# Side-chain substitutions in a minibinder against a Paenibacillus response regulator

The binder covered a broad, mostly hydrophobic surface of a Paenibacillus response regulator: strands rich in valine and isoleucine, flanked by helices and edged with acidic loops. The starting design was a three-helix minibinder of 69 residues.

Target: MEAGIHREFPTMSKKINENINVALVDRDSEWCCRFAKLLETETDIHLINTSATKEEAVRASLQLDVDVVVVNATLQPSGCDGLDATKDILAKKDVPVITVASSADPEVIVEAITVGAVNFISKADM

Starting binder: SAERYARILFRFYRLFYSLLDPEERRRFARGVEGNFEAFLRYYRENGRSPERAALFEEFYAEMRDYLER

All structures were computed, and each substitution's effect was judged from the predicted interface rather than measured. Every step modified the baseline, meaning the best binder so far. Residues belong to the binder unless assigned to the target.

## Step 1: F16K

F16, on helix 1, rested against target F35, F120 and M126. With lysine there, the design scored below the baseline. It could not be placed reliably on the target, probably because burying a charge among hydrophobic residues is costly.

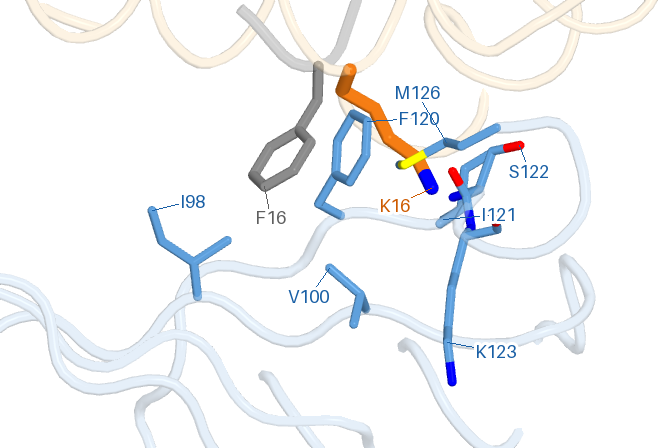
F16K overlaid on the earlier pose, with the old side chain gray, the new one orange and target residues including F120 and M126 blue. In every panel, a dashed line is a polar contact in that particular model; a bond that most other predictions lack is treated as absent in the text.

## Step 2: R27H

R27, on helix 2, formed a salt bridge with target D125. The histidine variant scored level with the baseline and was not kept. The binder shifted, H27 found no lasting partner, and Y42 reached target I113. The salt bridge appeared dispensable.

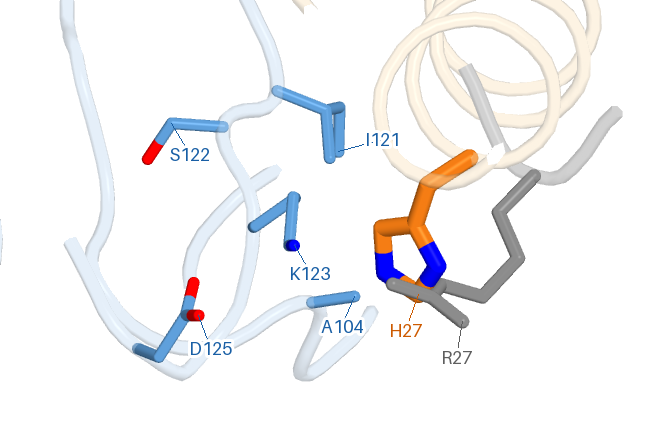
R27H with target I121, K123 and D125.

## Step 3: F12V

F12, on helix 1, sat among target V22, I45, V68 and I98. Valine performed comparably in silico and was not adopted. V12 retained only target I98, but the binder moved, bringing L15, F16 and L20 against target L39, W31 and M126, respectively. These gains may have offset losing the ring.

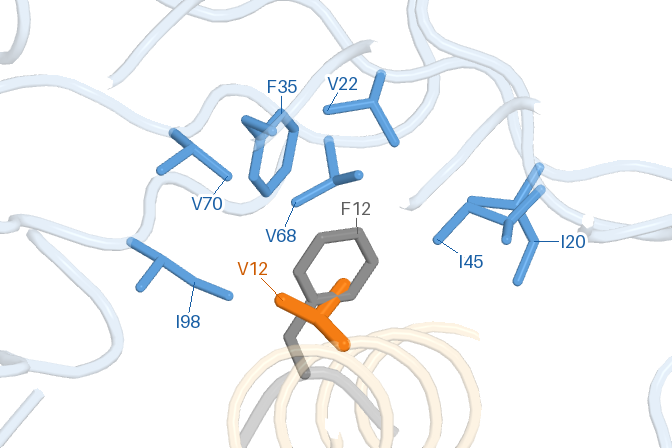
F12V with target V22, I45, V68 and I98.

## Step 4: R27Q

The arginine paired with target D125 became glutamine. Predicted binding was essentially unchanged, and the baseline stood. Q27 made no stable contact and F16 lost target M126. Again, the charge pair seemed to contribute little.

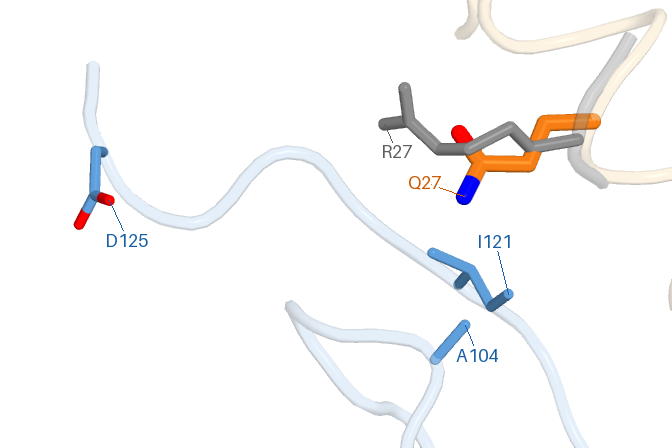
R27Q with target A104, I121 and D125.

## Step 5: Y5P and F16Y

On helix 1, Y5 lay against target V95 and P96, and F16 against target F35, F120 and M126. The variant underperformed in silico, with no dependable binding geometry. Proline may have distorted the helix, or the added hydroxyl may have resisted burial.

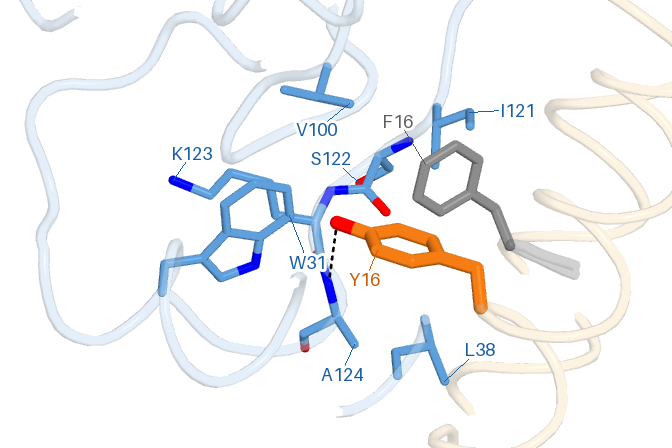
F16Y with target W31, L38 and V100.

## Step 6: Y13F

Y13, on helix 1, touched target V118. Without its hydroxyl, the design was predicted to bind more tightly and became the baseline. F13 itself had no steady partner, but the binder repositioned and F16 reached target V100, suggesting an indirect benefit.

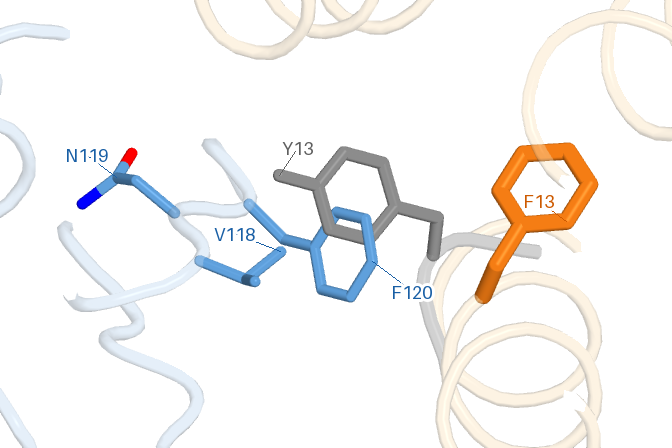
Y13F with target V118, N119 and F120.

## Step 7: Y5H and M63Q

Y5 now contacted target D94 and P96, while M63, on helix 3, had no regular partner. The pair roughly matched the baseline and was set aside. In a shifted pose, H5 lay along target D94, V95 and P96 and hydrogen-bonded to that aspartate's backbone, while Q63 grazed target N119. F12 lost target V70, possibly cancelling any gain.

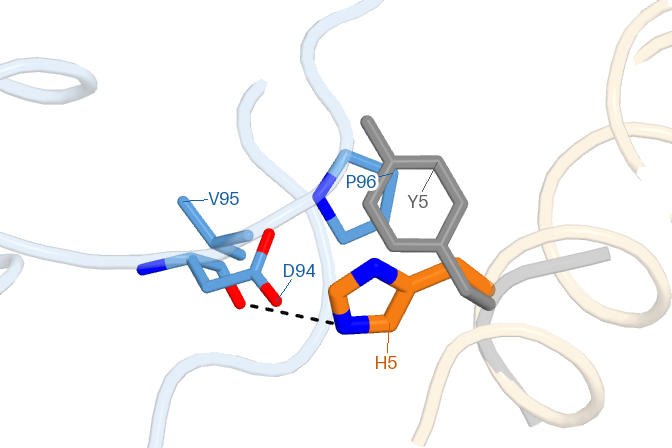
Y5H with target D94, V95 and P96.

## Step 8: R4H and F13L

R4, on helix 1, formed salt bridges with target E18 and D67 and hydrogen-bonded to the backbone of target N19; F13 lacked a consistent contact. The variant scored below the baseline, and its placement was uncertain. Shorter, mostly neutral histidine probably could not replace arginine, though losing the F13 ring may also have mattered.

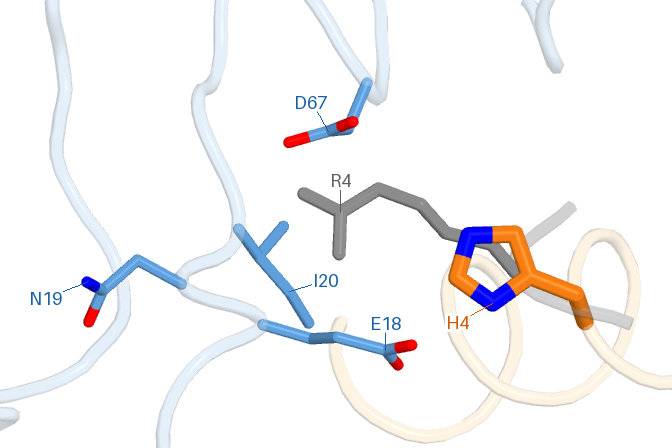
R4H with target E18, N19 and D67.

## Step 9: R4N, F10W and L15K

Along helix 1, R4 engaged target E18, N19 and D67, F10 had no steady partner, and L15 leaned on target L38 and E42. This combination was predicted to bind more weakly. No reliable pose emerged; lost salt bridges and a charge beside target L38 were both plausible causes.

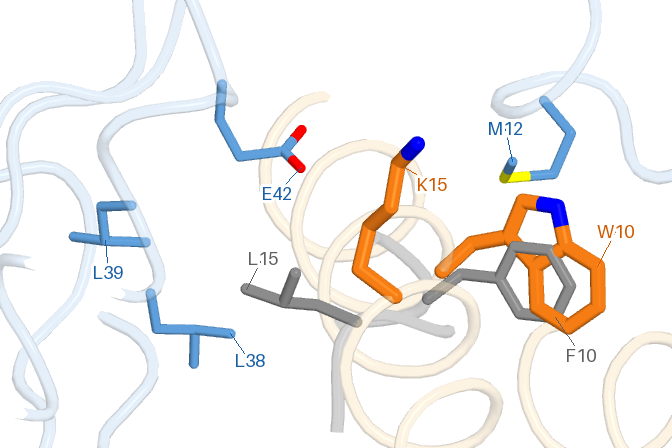
L15K and F10W overlaid on the earlier pose, with target M12, L38, L39 and E42.

## Step 10: E62Y

E62, on helix 3, made no persistent target contact. Tyrosine left the prediction about the same and was not retained. The binder shifted, with Y62 meeting target M12 and L55 meeting target F9. Contacts near the target's N-terminus apparently added little.

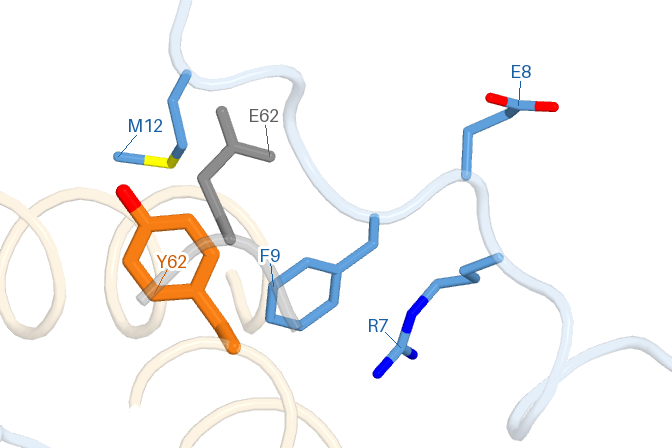
E62Y with target F9 and M12.

## Step 11: L15I, F39Y and L55T

L15 touched target L38 and E42, F39 on helix 2 touched target A117 and V118, and L55 on helix 3 had no stable partner. The trio outperformed the baseline in silico and was carried forward. I15 kept the same neighbors, Y39 spanned target I113 and V118, T55 stayed unengaged, and F59 gained target V118. Better packing around that valine may have helped, but no substitution was isolated.

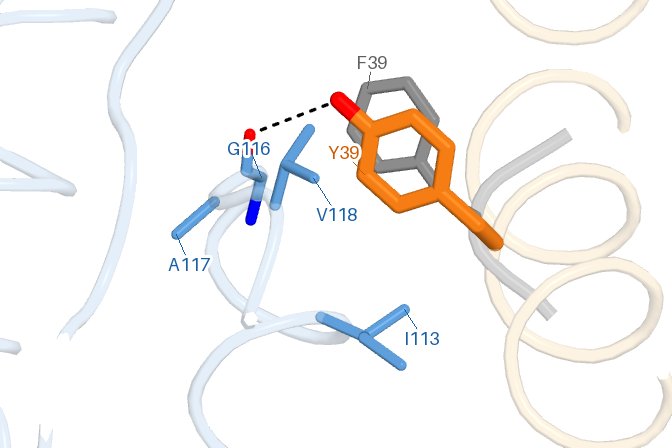
F39Y with target I113, A117 and V118.

## Step 12: F12I and I15Y

F12 nestled among target V22, I45, V68, V70 and I98, while I15 met target L38 and E42. The design scored below the baseline. I12 kept only target I45 and I98; Y15 contacted target L39 and E42 and hydrogen-bonded to the backbone of target L38. As the binder moved, R7 and R11 gained target E18 and I20, but R4 lost target N19 and F16 lost target V100. Since valine had been tolerated at position 12, the bulky tyrosine was the likelier cause, though unproven.

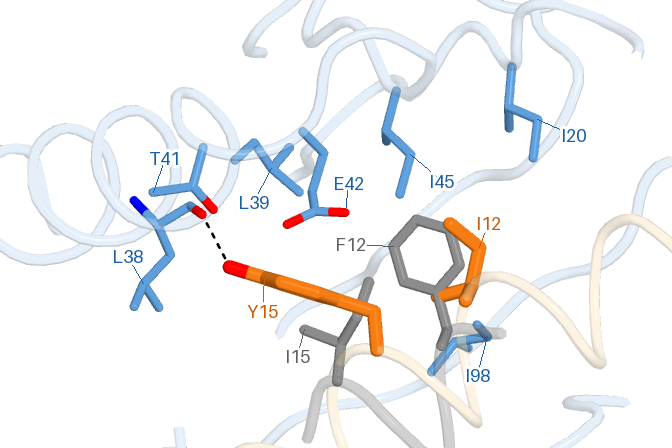
F12I and I15Y with target L38, E42, I45 and I98.

## Step 13: F13H

F13 by now rested on target F120. The histidine variant was predicted to bind more weakly. H13 instead touched and hydrogen-bonded to target N119, apparently a poor exchange. As in step 6, the less polar ring was favored.

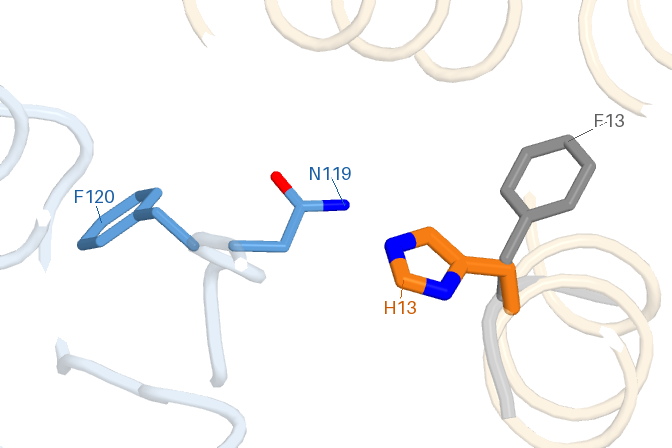
F13H with target N119 and F120.

## Step 14: F16M and F59W

F16 contacted target F35, V100, F120 and I121, and F59, on helix 3, covered target V118 and F120. The variant scored far below the baseline. M16 moved to target L38 and M126, and W59 merely brushed target N119. The pose changed, separating R4, R11 and I15 from target N19, I45 and L38, respectively. Reshaping both side chains around target F120 probably unseated helix 1.

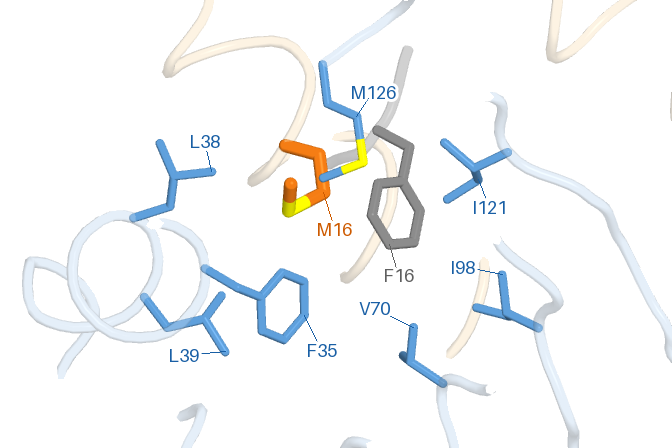
F16M with target F35, L38 and M126.

## Step 15: F13Y, Y17S and F28Y

F13 and helix 2's F28 both met target F120, while Y17 on helix 1 skimmed target I121. Together the substitutions underperformed in silico. Y13 scarcely reached target F120, S17 had no lasting contact, Y28 moved to target I121, and F16 traded target V100 for target L38. This echoed step 6 in reverse, suggesting that the hydroxyl at position 13 contributed.

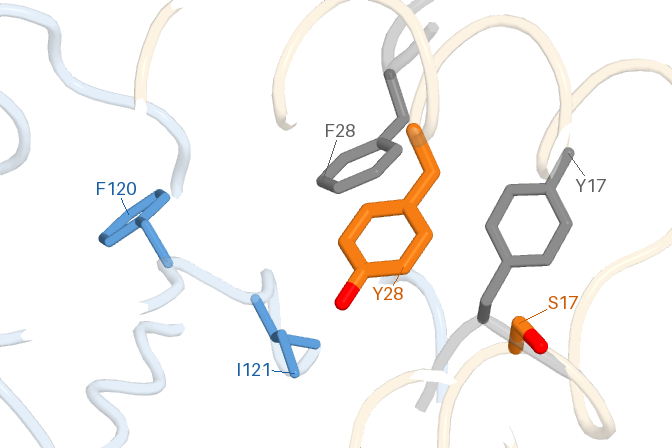
F28Y and Y17S with target F120 and I121.

## Step 16: Y5H and A38L

Y5 lay on target V95 and P96, and A38, on helix 2, just reached target I113. The variant scored above the baseline and replaced it. H5 contacted target D94 and P96, and binder L38 met target V110. Y5H had brought no gain alongside M63Q, so the leucine's larger hydrophobic surface was a plausible, though unisolated, explanation.

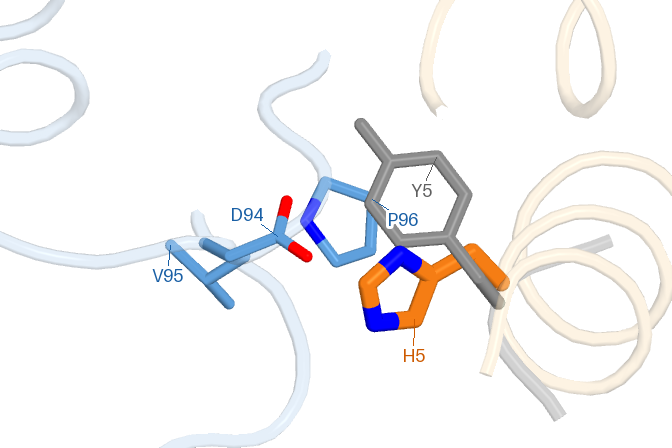
Y5H with target D94, V95 and P96.

## Step 17: A2P and G31Q

Neither A2 on helix 1 nor G31 on helix 2 consistently touched the target. The resulting design was predicted to bind more tightly, and both substitutions were kept. P2 remained unengaged, while Q31 settled against target P106. F16 gained target S122 and Y43 gained target V118, although binder L38 lost target V110. The new packing may have helped, as may helix stability: proline suits a helix's start, and glutamine favors helices more than glycine does.

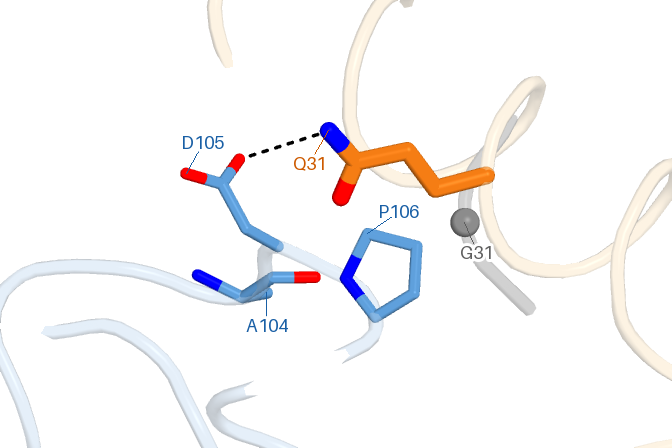
G31Q with target A104, D105 and P106.

## Step 18: F56V and M63Q

On helix 3, F56 covered target G116 and V118, while M63 had no steady partner. This pair underperformed in silico. V56 only grazed target V118, and Q63 stayed unengaged. Y42 gained target T114, but R4 lost target N19 and F16 lost target W31 and S122. With M63Q tolerated in step 7, the missing ring seemed the likelier cause.

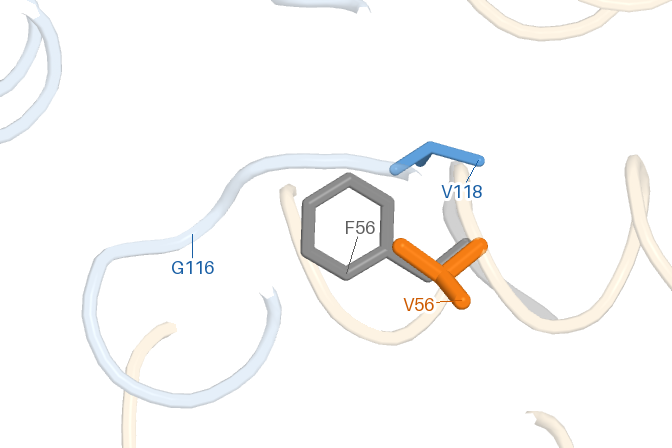
F56V with target G116 and V118.

## The resulting design

The best design came from step 17 and scored far above the start, with a confidently predicted interface. It carried A2P, Y5H, Y13F, L15I, G31Q, A38L, F39Y and L55T.

Final binder: SPERHARILFRFFRIFYSLLDPEERRRFARQVEGNFELYLRYYRENGRSPERAATFEEFYAEMRDYLER

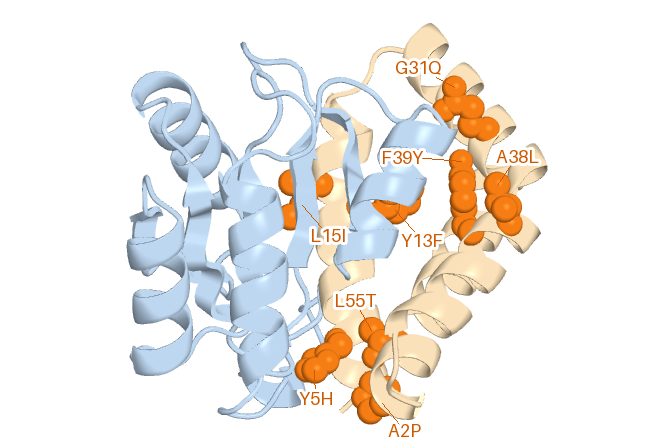
The final complex, with the target pale blue, the binder pale orange and side chains that differ from the start as orange spheres.

## What the target wanted from a binder

The predictions favored a hydrophobic face on helix 1, with I8, L9 and F12 over the target's strands, an aliphatic residue at 15, and phenylalanine at 13 and 16. Position 12 tolerated valine. At the edge, R4 paired with target D67, and R11 with target E42 and D44, whereas the R27 salt bridge appeared optional.

On helix 2, the favored design laid Q31, Y39, Y42 and Y43 along target P106 to V118. On helix 3, F56 and F59 covered target G116, V118 and F120.

The predictions argued most directly against lysine at 16 and polar rings at 13. From combined substitutions only, they also disfavored tyrosine or methionine at 16, replacing R4, proline at 5, lysine or tyrosine at 15, and resizing F56 or F59.